A tryptophan, set among isoleucines and charged side chains, marked the largely helical site on this target, a TPR repeat protein from Gammaproteobacteria. The binder was a 71-residue minibinder.

Target sequence: MTLSPKFIKTSLIVSMLFLSGCFASAPTKENVEANVQSKVIEIPDEAAKAYKKAITHMNHQQWSQAKSLLVNMTQDYPQLSGPFANLGVIASQQEQWDEAVAYLQKAIEKKPNNVKALNQLGWVYRQQGQFERAEQQYLKAIDADKDYAASYRNIGILYDIYMGNLAKASEHYQTYQSLQSEPDRQVAGWIVDINRRANVETQIAGDSQ

Starting binder: MKAIFKRALEEVKNSPNPSAVVKELVAELKTRLGSLARAFAAKLKESKSDDELRRRAIESIESILSRMEMG

Here is the predicted structure of the unmutated complex.
């Protein structure tokens, strides 16, 4: 038996309660306060069930079944960011890079601060060798959620391995570590490696003088 | 880029001459991954034996591949 739902007719607010890309936090409160004399917005039970089933399919690597449900959701609920973001993840797993970019850009269009979509788009750009575009998306993900640790690790790897900016790599790896309840041993090793590589660079520059 | 490191990993594990493998890796990295090239060159200079170089190169290459796979 469902409780008597209070309907506010803004589907964007309601989508935050159930979907990857999570609108269930602070932005939902802000929008609901703008409509404070209106009722709480809820996602129809059928949409929530379809999304949950799609996520279950993704967790079992049943990409075709997940994609079918998510495509239908983009048609029936075109303002929801989550279905577009997860279609981008599916395209990424299948190495369909252009399709992944298109879906992730759509997710960000619907929710500009969708941290998971921004982070995933940065990763897709990195796979395409578009390092400056990857950097931009990771920085936007950090701006959208300063506590989303994965974005700092991922931009750190971009600077470390692909762009050769050891100072920025170290900075972001250390921020990643500050967000962990315990230091990540693997990342601690990467920081040690970066410090050693930075010393090598200093010695080479001194030798060339 | 992963292919360079995957090949170097196989070669450094099995070669009787890990120095030659690491020198080839340095040459391959110089144009696009200069910071990593210089780090491997430093391992060549610093290692006191072929066994030490092999161990250090394997550890470094595996760590790099792990970072490249991270999403």
């Amino acid at each position: 038996m469902t409780l008597s739902p209070k309907f506010i007719k803004t589907s964007l607010i309601v989508s935050m309660l159930f979907l990857s890309g999570c609108f269930a936090s602070a932005p939902t409160k802000e929008n609901v306060e703008a409509n404070v004399q209106s009722k709480v917005i809820e996602i129809p039970d059928e949409a929530a069930k379809a999304y949950k089933k799609a996520i279950t399919h993704m967790n079992h690597q049943q990409w075709s079944q997940a994609k079918s449900l998510l495509v239908n959701m983009t048609q029936d609920y075109p303002q929801l960011s989550g279905p577009f973001a997860n279609l981008g993840v599916i395209a990424s797993q299948q190495e369909q890079w252009d399709e992944a970019v298109a879906y992730l850009q759509k997710a960000i269009e619907k929710k500009p601060n969708n941290v998971k979509a921004l982070n995933q788009l940065g990763w897709v750009y990195r796979q395409q060798g578009q390092f400056e575009r990857a950097e931009q998306q990771y920085l936007k993900a950090i701006d959208a959620d300063k506590d989303y640790a994965a974005s700092y690790r991922n931009i750190g790897i971009l600077y470390d391995i692909y762009m050769g900016n050891l100072a920025k790599a170290s900075e972001h790896y250390q921020t990643y570590q500050s967000l962990q309840s315990e230091p990540d041993r693997q990342v601690a090793g990467w920081i040690v490696d970066i410090n050693r590589r930075a010393n090598v660079e200093t010695q080479i520059a001194g030798d060339s003088q | 880029m992963k292919a360079i490191f995957k090949r170097a990993l196989e070669e450094v594990k099995n070669s009787p001459n890990p120095s030659a493998v690491v020198k080839e890796l340095v040459a391959e990295l110089k144009t696009r991954l200069g910071s990593l090239a210089r780090a491997f060159a430093a391992k060549l200079k610093e290692s006191k034996s072929d066994d030490e170089l092999r161990r250090r190169a394997i550890e470094s290459i595996e760590s790099i591949l792990s970072r490249m796979e991270m999403g």

All structures and outcomes were computed, not measured, with a model's interface score standing in for binding. Each mutant carried two swaps in the binder and was compared with the parent, meaning the best design up to that point.

The first mutant combined E46D and S66N. Glu46 had no lasting target contact, while Ser66, in helix 4, hydrogen-bonded to the target's Gln186. The modelled interaction got weaker. Asp46 remained uninvolved, Asn66 only grazed Gln186 and Trp190, and the binder's Arg67 lost its salt bridge to Asp193. Backbone hydrogen bonds gained nearby apparently did not make up for this.

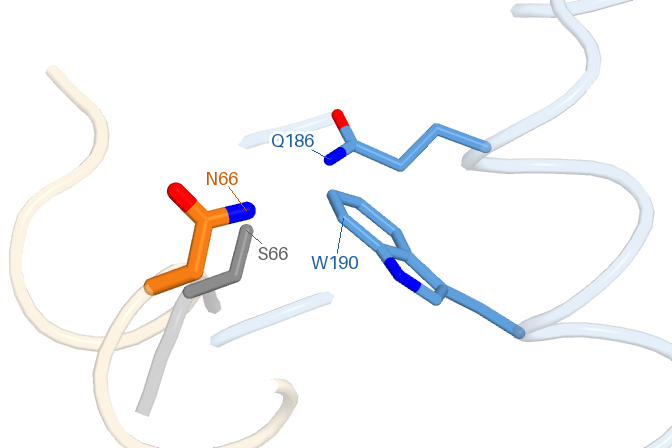
S66N beside target Gln186 and Trp190, with the old side chain gray, the new one orange and target residues blue, as in the other close-ups. Only one of the repeated predictions is pictured each time, with dashes for its possible hydrogen bonds; some don't hold up in repeat predictions, and the text doesn't count them.

Next came L36A with S63P. Leu36, in helix 3, lay against the target's Ile161 and Arg197, and Ser63 just brushed Trp190. This mutant was far inferior by the score, and no reliable pose emerged. Alanine removes most of leucine's hydrophobic surface and proline tends to break a helix, so either could have been responsible.

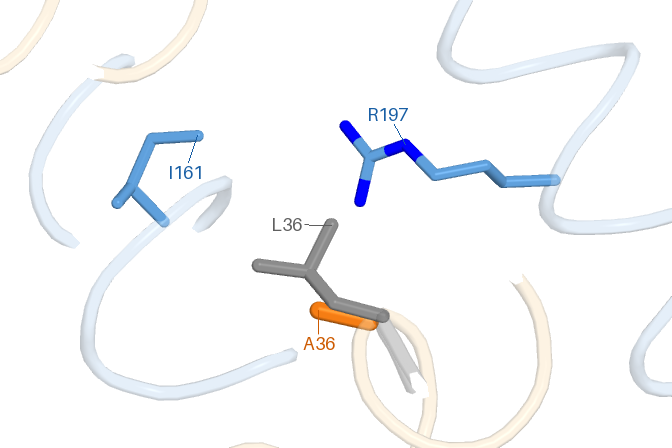
L36A with target Ile161 and Arg197.

M1F was paired with R67A. Met1 rested on the target's Tyr162. Arg67 lay across Ile157, Ile161 and Trp190 and formed salt bridges with Asp160 and Asp193, despite the like charge of Arg197 nearby. The modelled interaction got much weaker, and the binder could not be placed with confidence. Losing arginine's combination of packing and charge pairing was the likelier cause, although M1F was not tested separately.

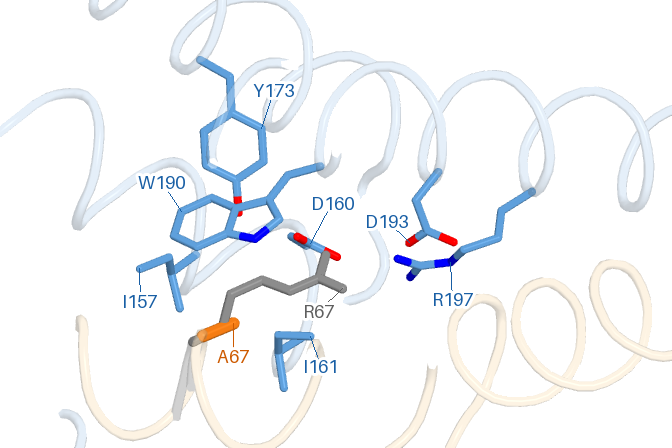
R67A laid onto the parent's pose, among target Ile157, Asp160, Ile161, Trp190, Asp193 and Arg197.

In the mutant with R38Q and M68F, the original Arg38 had paired with the target's Glu201 and leaned on Ile204. Met68 had covered Ile161 and Tyr162, its backbone bonded to Arg126. By the score, the result was far inferior. Gln38 kept only Ile204. Phe68 retained methionine's partners, but the binder's Leu36 and Ile64 both came off Ile161, suggesting that the rigid ring crowded this patch. The missing salt bridge may also have mattered.

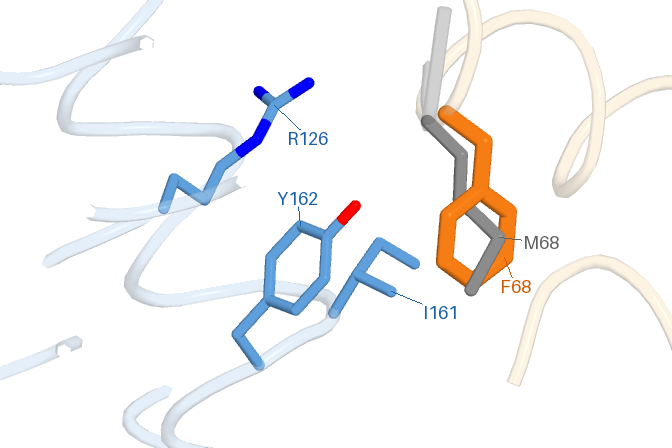
M68F with target Arg126, Ile161 and Tyr162.

S35T and G71F altered Ser35, which hydrogen-bonded to the target's Arg197, and the terminal Gly71, whose backbone bonded to Asn154. The modelled interaction weakened greatly. The pose shifted, with Thr35 making a backbone bond to the target's Gln37 and Phe71 settling on its Lys39, Ile43 and Leu80. The new aromatic end may have favored a different, poorer arrangement.

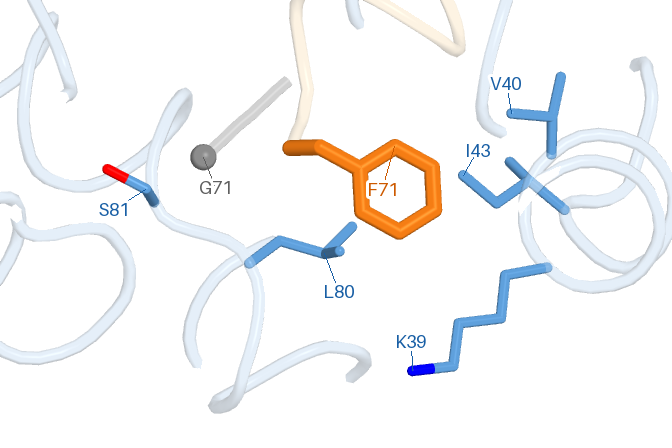
G71F near target Lys39, Ile43 and Leu80, with the old binder laid onto the new pose.

L36K and A39Y both fell in helix 3, where Leu36 touched the target's Ile161 and Arg197, and Ala39 sat against Arg197. The pair proved far inferior by the score. Lys36 did form a salt bridge with Asp160, and Tyr39 a hydrogen bond with Asp193. However, lysine brought positive charge close to Arg197, and the binder's Ser35 lost its bond to that residue. Repulsion and extra bulk plausibly outweighed the new polar contacts.

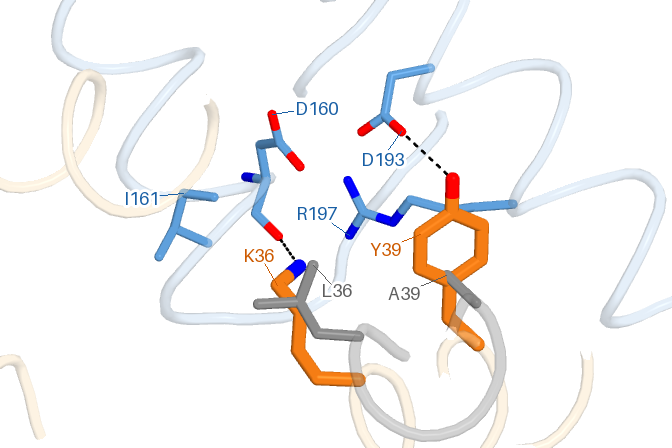
L36K and A39Y with target Asp160, Ile161, Asp193 and Arg197.

Another mutant joined R56W to M70A. Arg56 had no regular partner on the target. Met70 packed against Arg153, Ile157 and Trp190, with backbone bonds to Trp123 and Arg126. The modelled interaction got stronger, and both swaps entered the parent. Trp56 made no lasting contact, Ala70 only skimmed methionine's former partners, and the binder's Ser66 let go of Gln186. The contacts did not explain the gain.

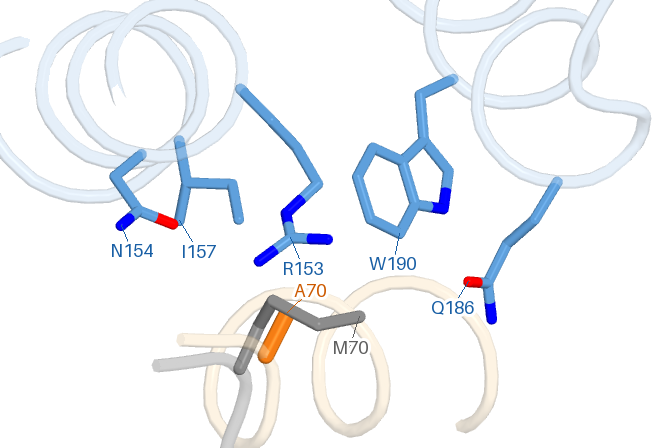
M70A with target Arg153, Ile157 and Trp190.

A42K and R67K put lysines in place of Ala42, which touched the target's Val200, and Arg67, which bridged Asp160 and Asp193. This mutant was far inferior to the new parent by the score. Lys42 still met Val200. Lys67 kept the hydrophobic contacts and Asp160 but missed Asp193, probably because a single amino group cannot span two carboxylates as readily as arginine's broad tip. The binder's Ser35 also lost Arg197, and Arg38 lost Ile204.

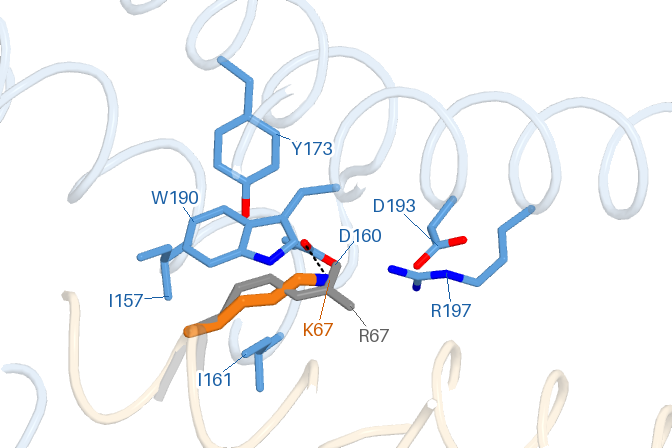
R67K with target Asp160, Ile161, Trp190 and Asp193.

S63M and I64F enlarged two neighbors in helix 4. Ser63 had hardly reached the target's Trp190, and Ile64 had rested on Ile161. The modelled interaction became much weaker. Met63 gained packing against Trp190 and Asp193, and Phe64 stayed on Ile161, but the binder's Leu36 lost Ile161 and Ser35 lost Arg197. As with M68F, a larger side chain here may have pushed helix 3 out of place.

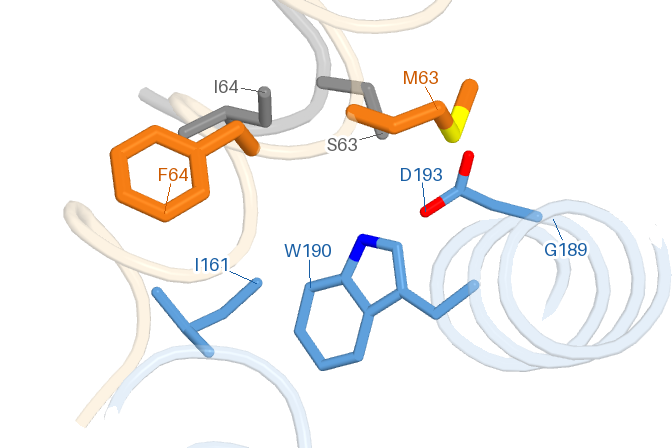
I64F and S63M with target Ile161, Trp190 and Asp193.

A42R and A70G replaced the alanine on the target's Val200 and the one lightly touching the region around Ile157 and Trp190. The score rated this mutant far inferior. Arg42 kept Val200, and Gly70 made only glancing contacts, so the interface revealed little. Glycine may have loosened the helix end. Alternatively, since both mutants with a long cation at position 42 fared badly, that spot may prefer something small and neutral.

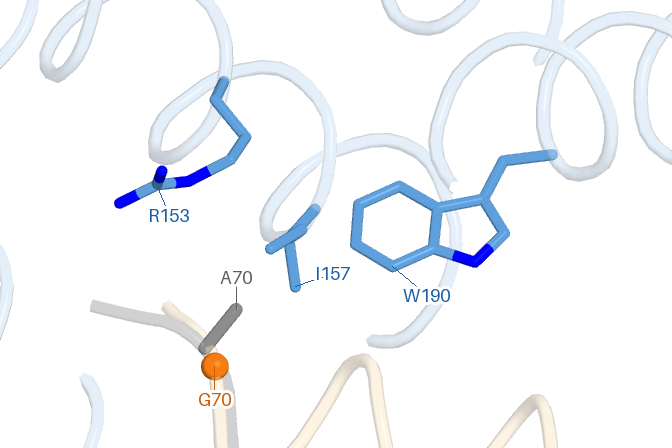
A70G with target Arg153, Ile157 and Trp190.

L33N was then combined with S35T. Leu33, in the loop before helix 3, barely reached the target's Ile161 and Tyr162, while Ser35 bonded to Arg197. The mutant was superior by the score and became the parent. Asn33 hydrogen-bonded to the backbone of Asp160 and Ile161, which leucine's side chain cannot do. Thr35 kept the Arg197 bond and added packing on Gly164, Leu166 and Glu201. Threonine's presence in this design also made G71F the likelier culprit in the earlier pose shift.

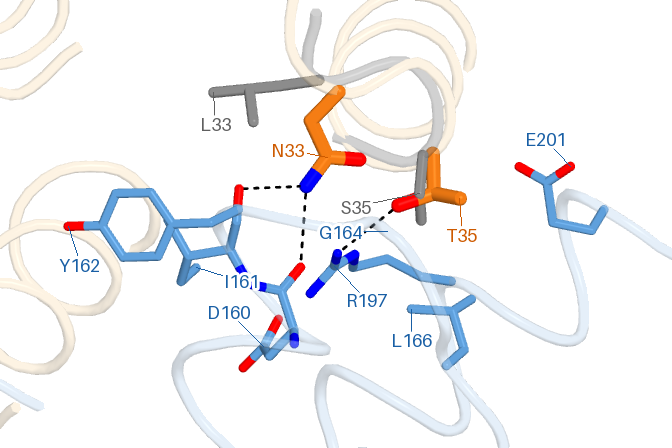
S35T and L33N with target Asp160, Ile161, Gly164, Leu166, Arg197 and Glu201, the old binder laid onto the new pose.

R38H and E59M involved Arg38, with its salt bridge to the target's Glu201 and contact with Ile204, and Glu59, which had no consistent partner. The modelled interaction was essentially unchanged, so the parent stayed. His38 packed against both of arginine's partners and hydrogen-bonded to Glu201, while Met59 remained uninvolved. A hydrogen bond seemed able to substitute for the salt bridge, whereas Gln38 had lost Glu201 altogether.

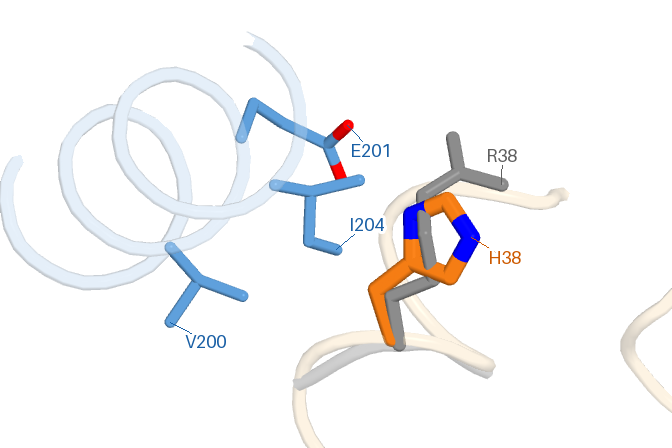
R38H with target Val200, Glu201 and Ile204.

L36F and A70I added hydrophobic bulk at Leu36, on the target's Ile161 and Arg197, and at Ala70, which in this parent touched Phe18. The score came out about level, and neither swap was kept. Phe36 held leucine's contacts, though the binder's Ile64 lost Ile161. Ile70 recovered much of the original methionine's packing, on Arg153, Ile157 and Trp190. Unless the effects cancelled, both positions had some room but gained little from filling it.

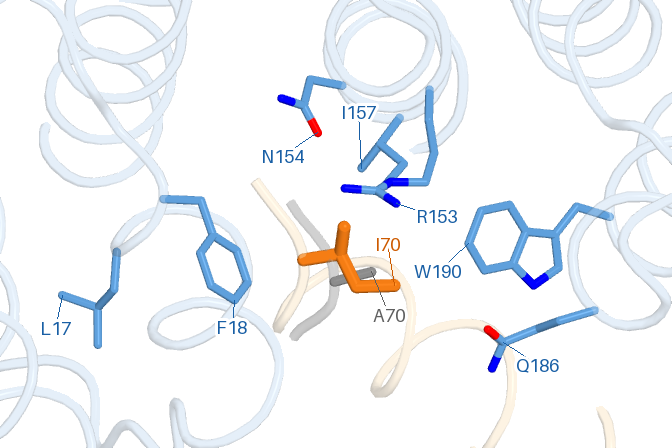
A70I with target Phe18, Arg153, Ile157 and Trp190.

S19A came with N33L. Ser19, in helix 2, had no persistent target contact, and Asn33 held the target backbone at Asp160 and Ile161. Here the modelled interaction got weaker. Ala19 made no lasting contact either, while Leu33 gave up the hydrogen bonds and the binder's Thr35 slipped off Leu166. This suggested that asparagine helped seat the loop and the start of helix 3.

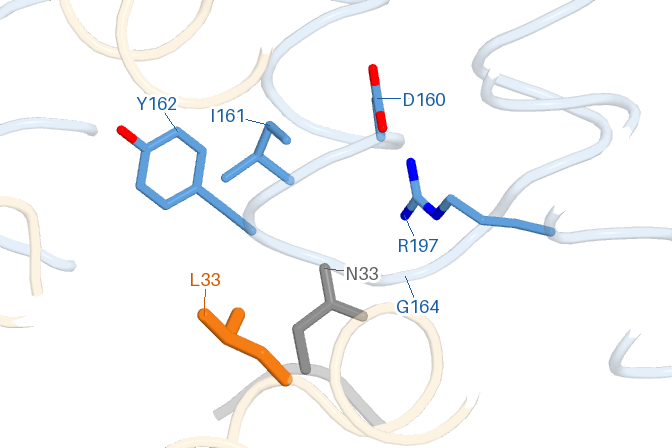
N33L with target Asp160, Ile161, Tyr162 and Gly164.

S66A and M68I returned to helix 4. Ser66 by now only brushed the target's Phe18, Gln186 and Trp190, while Met68 covered Ile161 and Tyr162 and bonded through its backbone to Arg126. This pair was superior by the score and was carried forward. Ala66 remained peripheral. Ile68 kept Arg126 and Ile161, and the binder's Met1 regained Tyr162. Alanine may have steadied the helix, or the more compact isoleucine may have fitted better beside Met1.

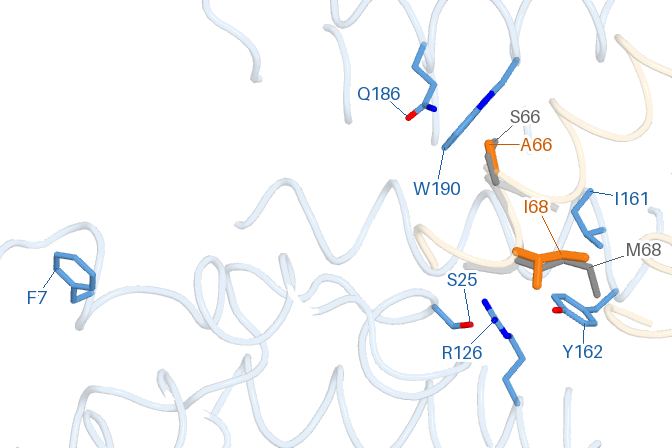
M68I and S66A with target Arg126, Ile161, Tyr162, Gln186 and Trp190.

K23R was tried alongside N33L. Lys23, in helix 2, had no stable target contact, and Asn33 still bonded to the backbone of the target's Asp160 and Ile161. The modelled interaction got far weaker. Arg23 found no partner, Leu33 scarcely touched Ile161, and the binder's Thr35, Leu36 and Ala70 lost Gly164, Ile161 and Trp190, respectively. With two different companion swaps, both outside the interface, N33L had accompanied a decline, pointing strongly to asparagine's hydrogen bonds.

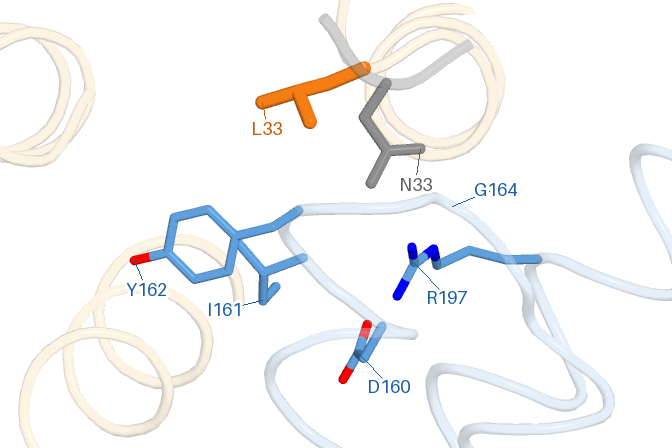
N33L with target Asp160, Ile161, Gly164 and Arg197.

A70R and G71Y enlarged the binder's C-terminus, where Ala70 touched the target's Trp190 and the Gly71 backbone bonded to Trp123. The mutant was comparable by the score, and the parent was retained. Arg70 formed a salt bridge with Asp184 and hydrogen bonds with Tyr176 and Gln186, but sat near the positive Arg153. Tyr71 bonded to Asn119 and Gln120 and packed on Ala26, Asn31 and Trp123. Repulsion and the cost of burying polar groups may have offset these additions.

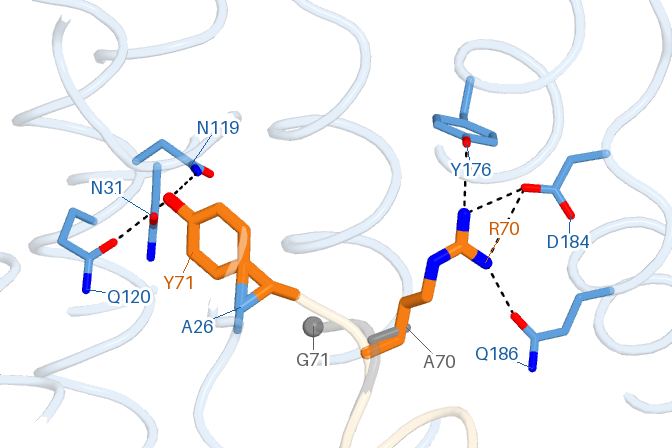
A70R and G71Y with target Ala26, Asn31, Asn119, Gln120, Tyr176, Asp184 and Gln186.

The best design overall carried L33N, S35T, R56W, S66A, M68I and M70A. It was far superior to the start by the score, with a confidently predicted interface.

Final binder: MKAIFKRALEEVKNSPNPSAVVKELVAELKTRNGTLARAFAAKLKESKSDDELRRWAIESIESILARIEAG

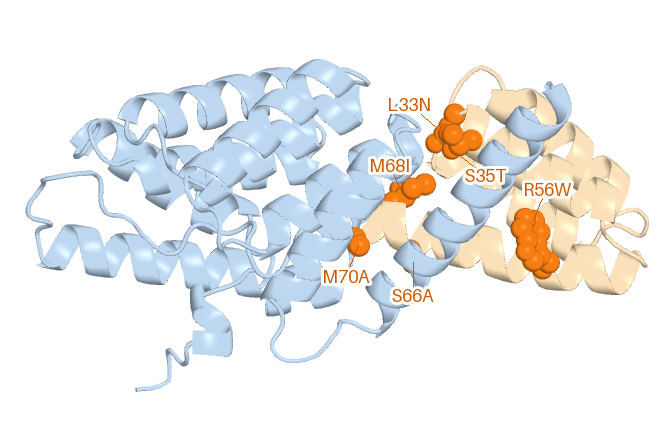
The whole final complex, with the target pale blue, the binder pale orange and side chains that differ from the start shown as orange spheres.

The predictions favored a snug hydrophobic cluster around the target's Ile161, built from the binder's Met1, Leu36, Ile64 and Ile68. Beside it, they favored arginine at binder position 67, lying on Trp190 and pairing with both Asp160 and Asp193. Asparagine at 33, bonded to the target backbone, was the best-supported improvement. The preferred design also had threonine at 35 for Arg197 and Leu166, and alanines at 39 and 42. Position 38 appeared to need a partner for Glu201, either arginine or histidine.

With the caveat that swaps came in pairs, the predictions argued against phenylalanine at 64 or 68, proline within helix 4, alanine or lysine at 36 or 67, and long cations at 42. At positions 70 and 71, alanine and glycine sufficed, and larger side chains added contacts without any predicted gain in binding.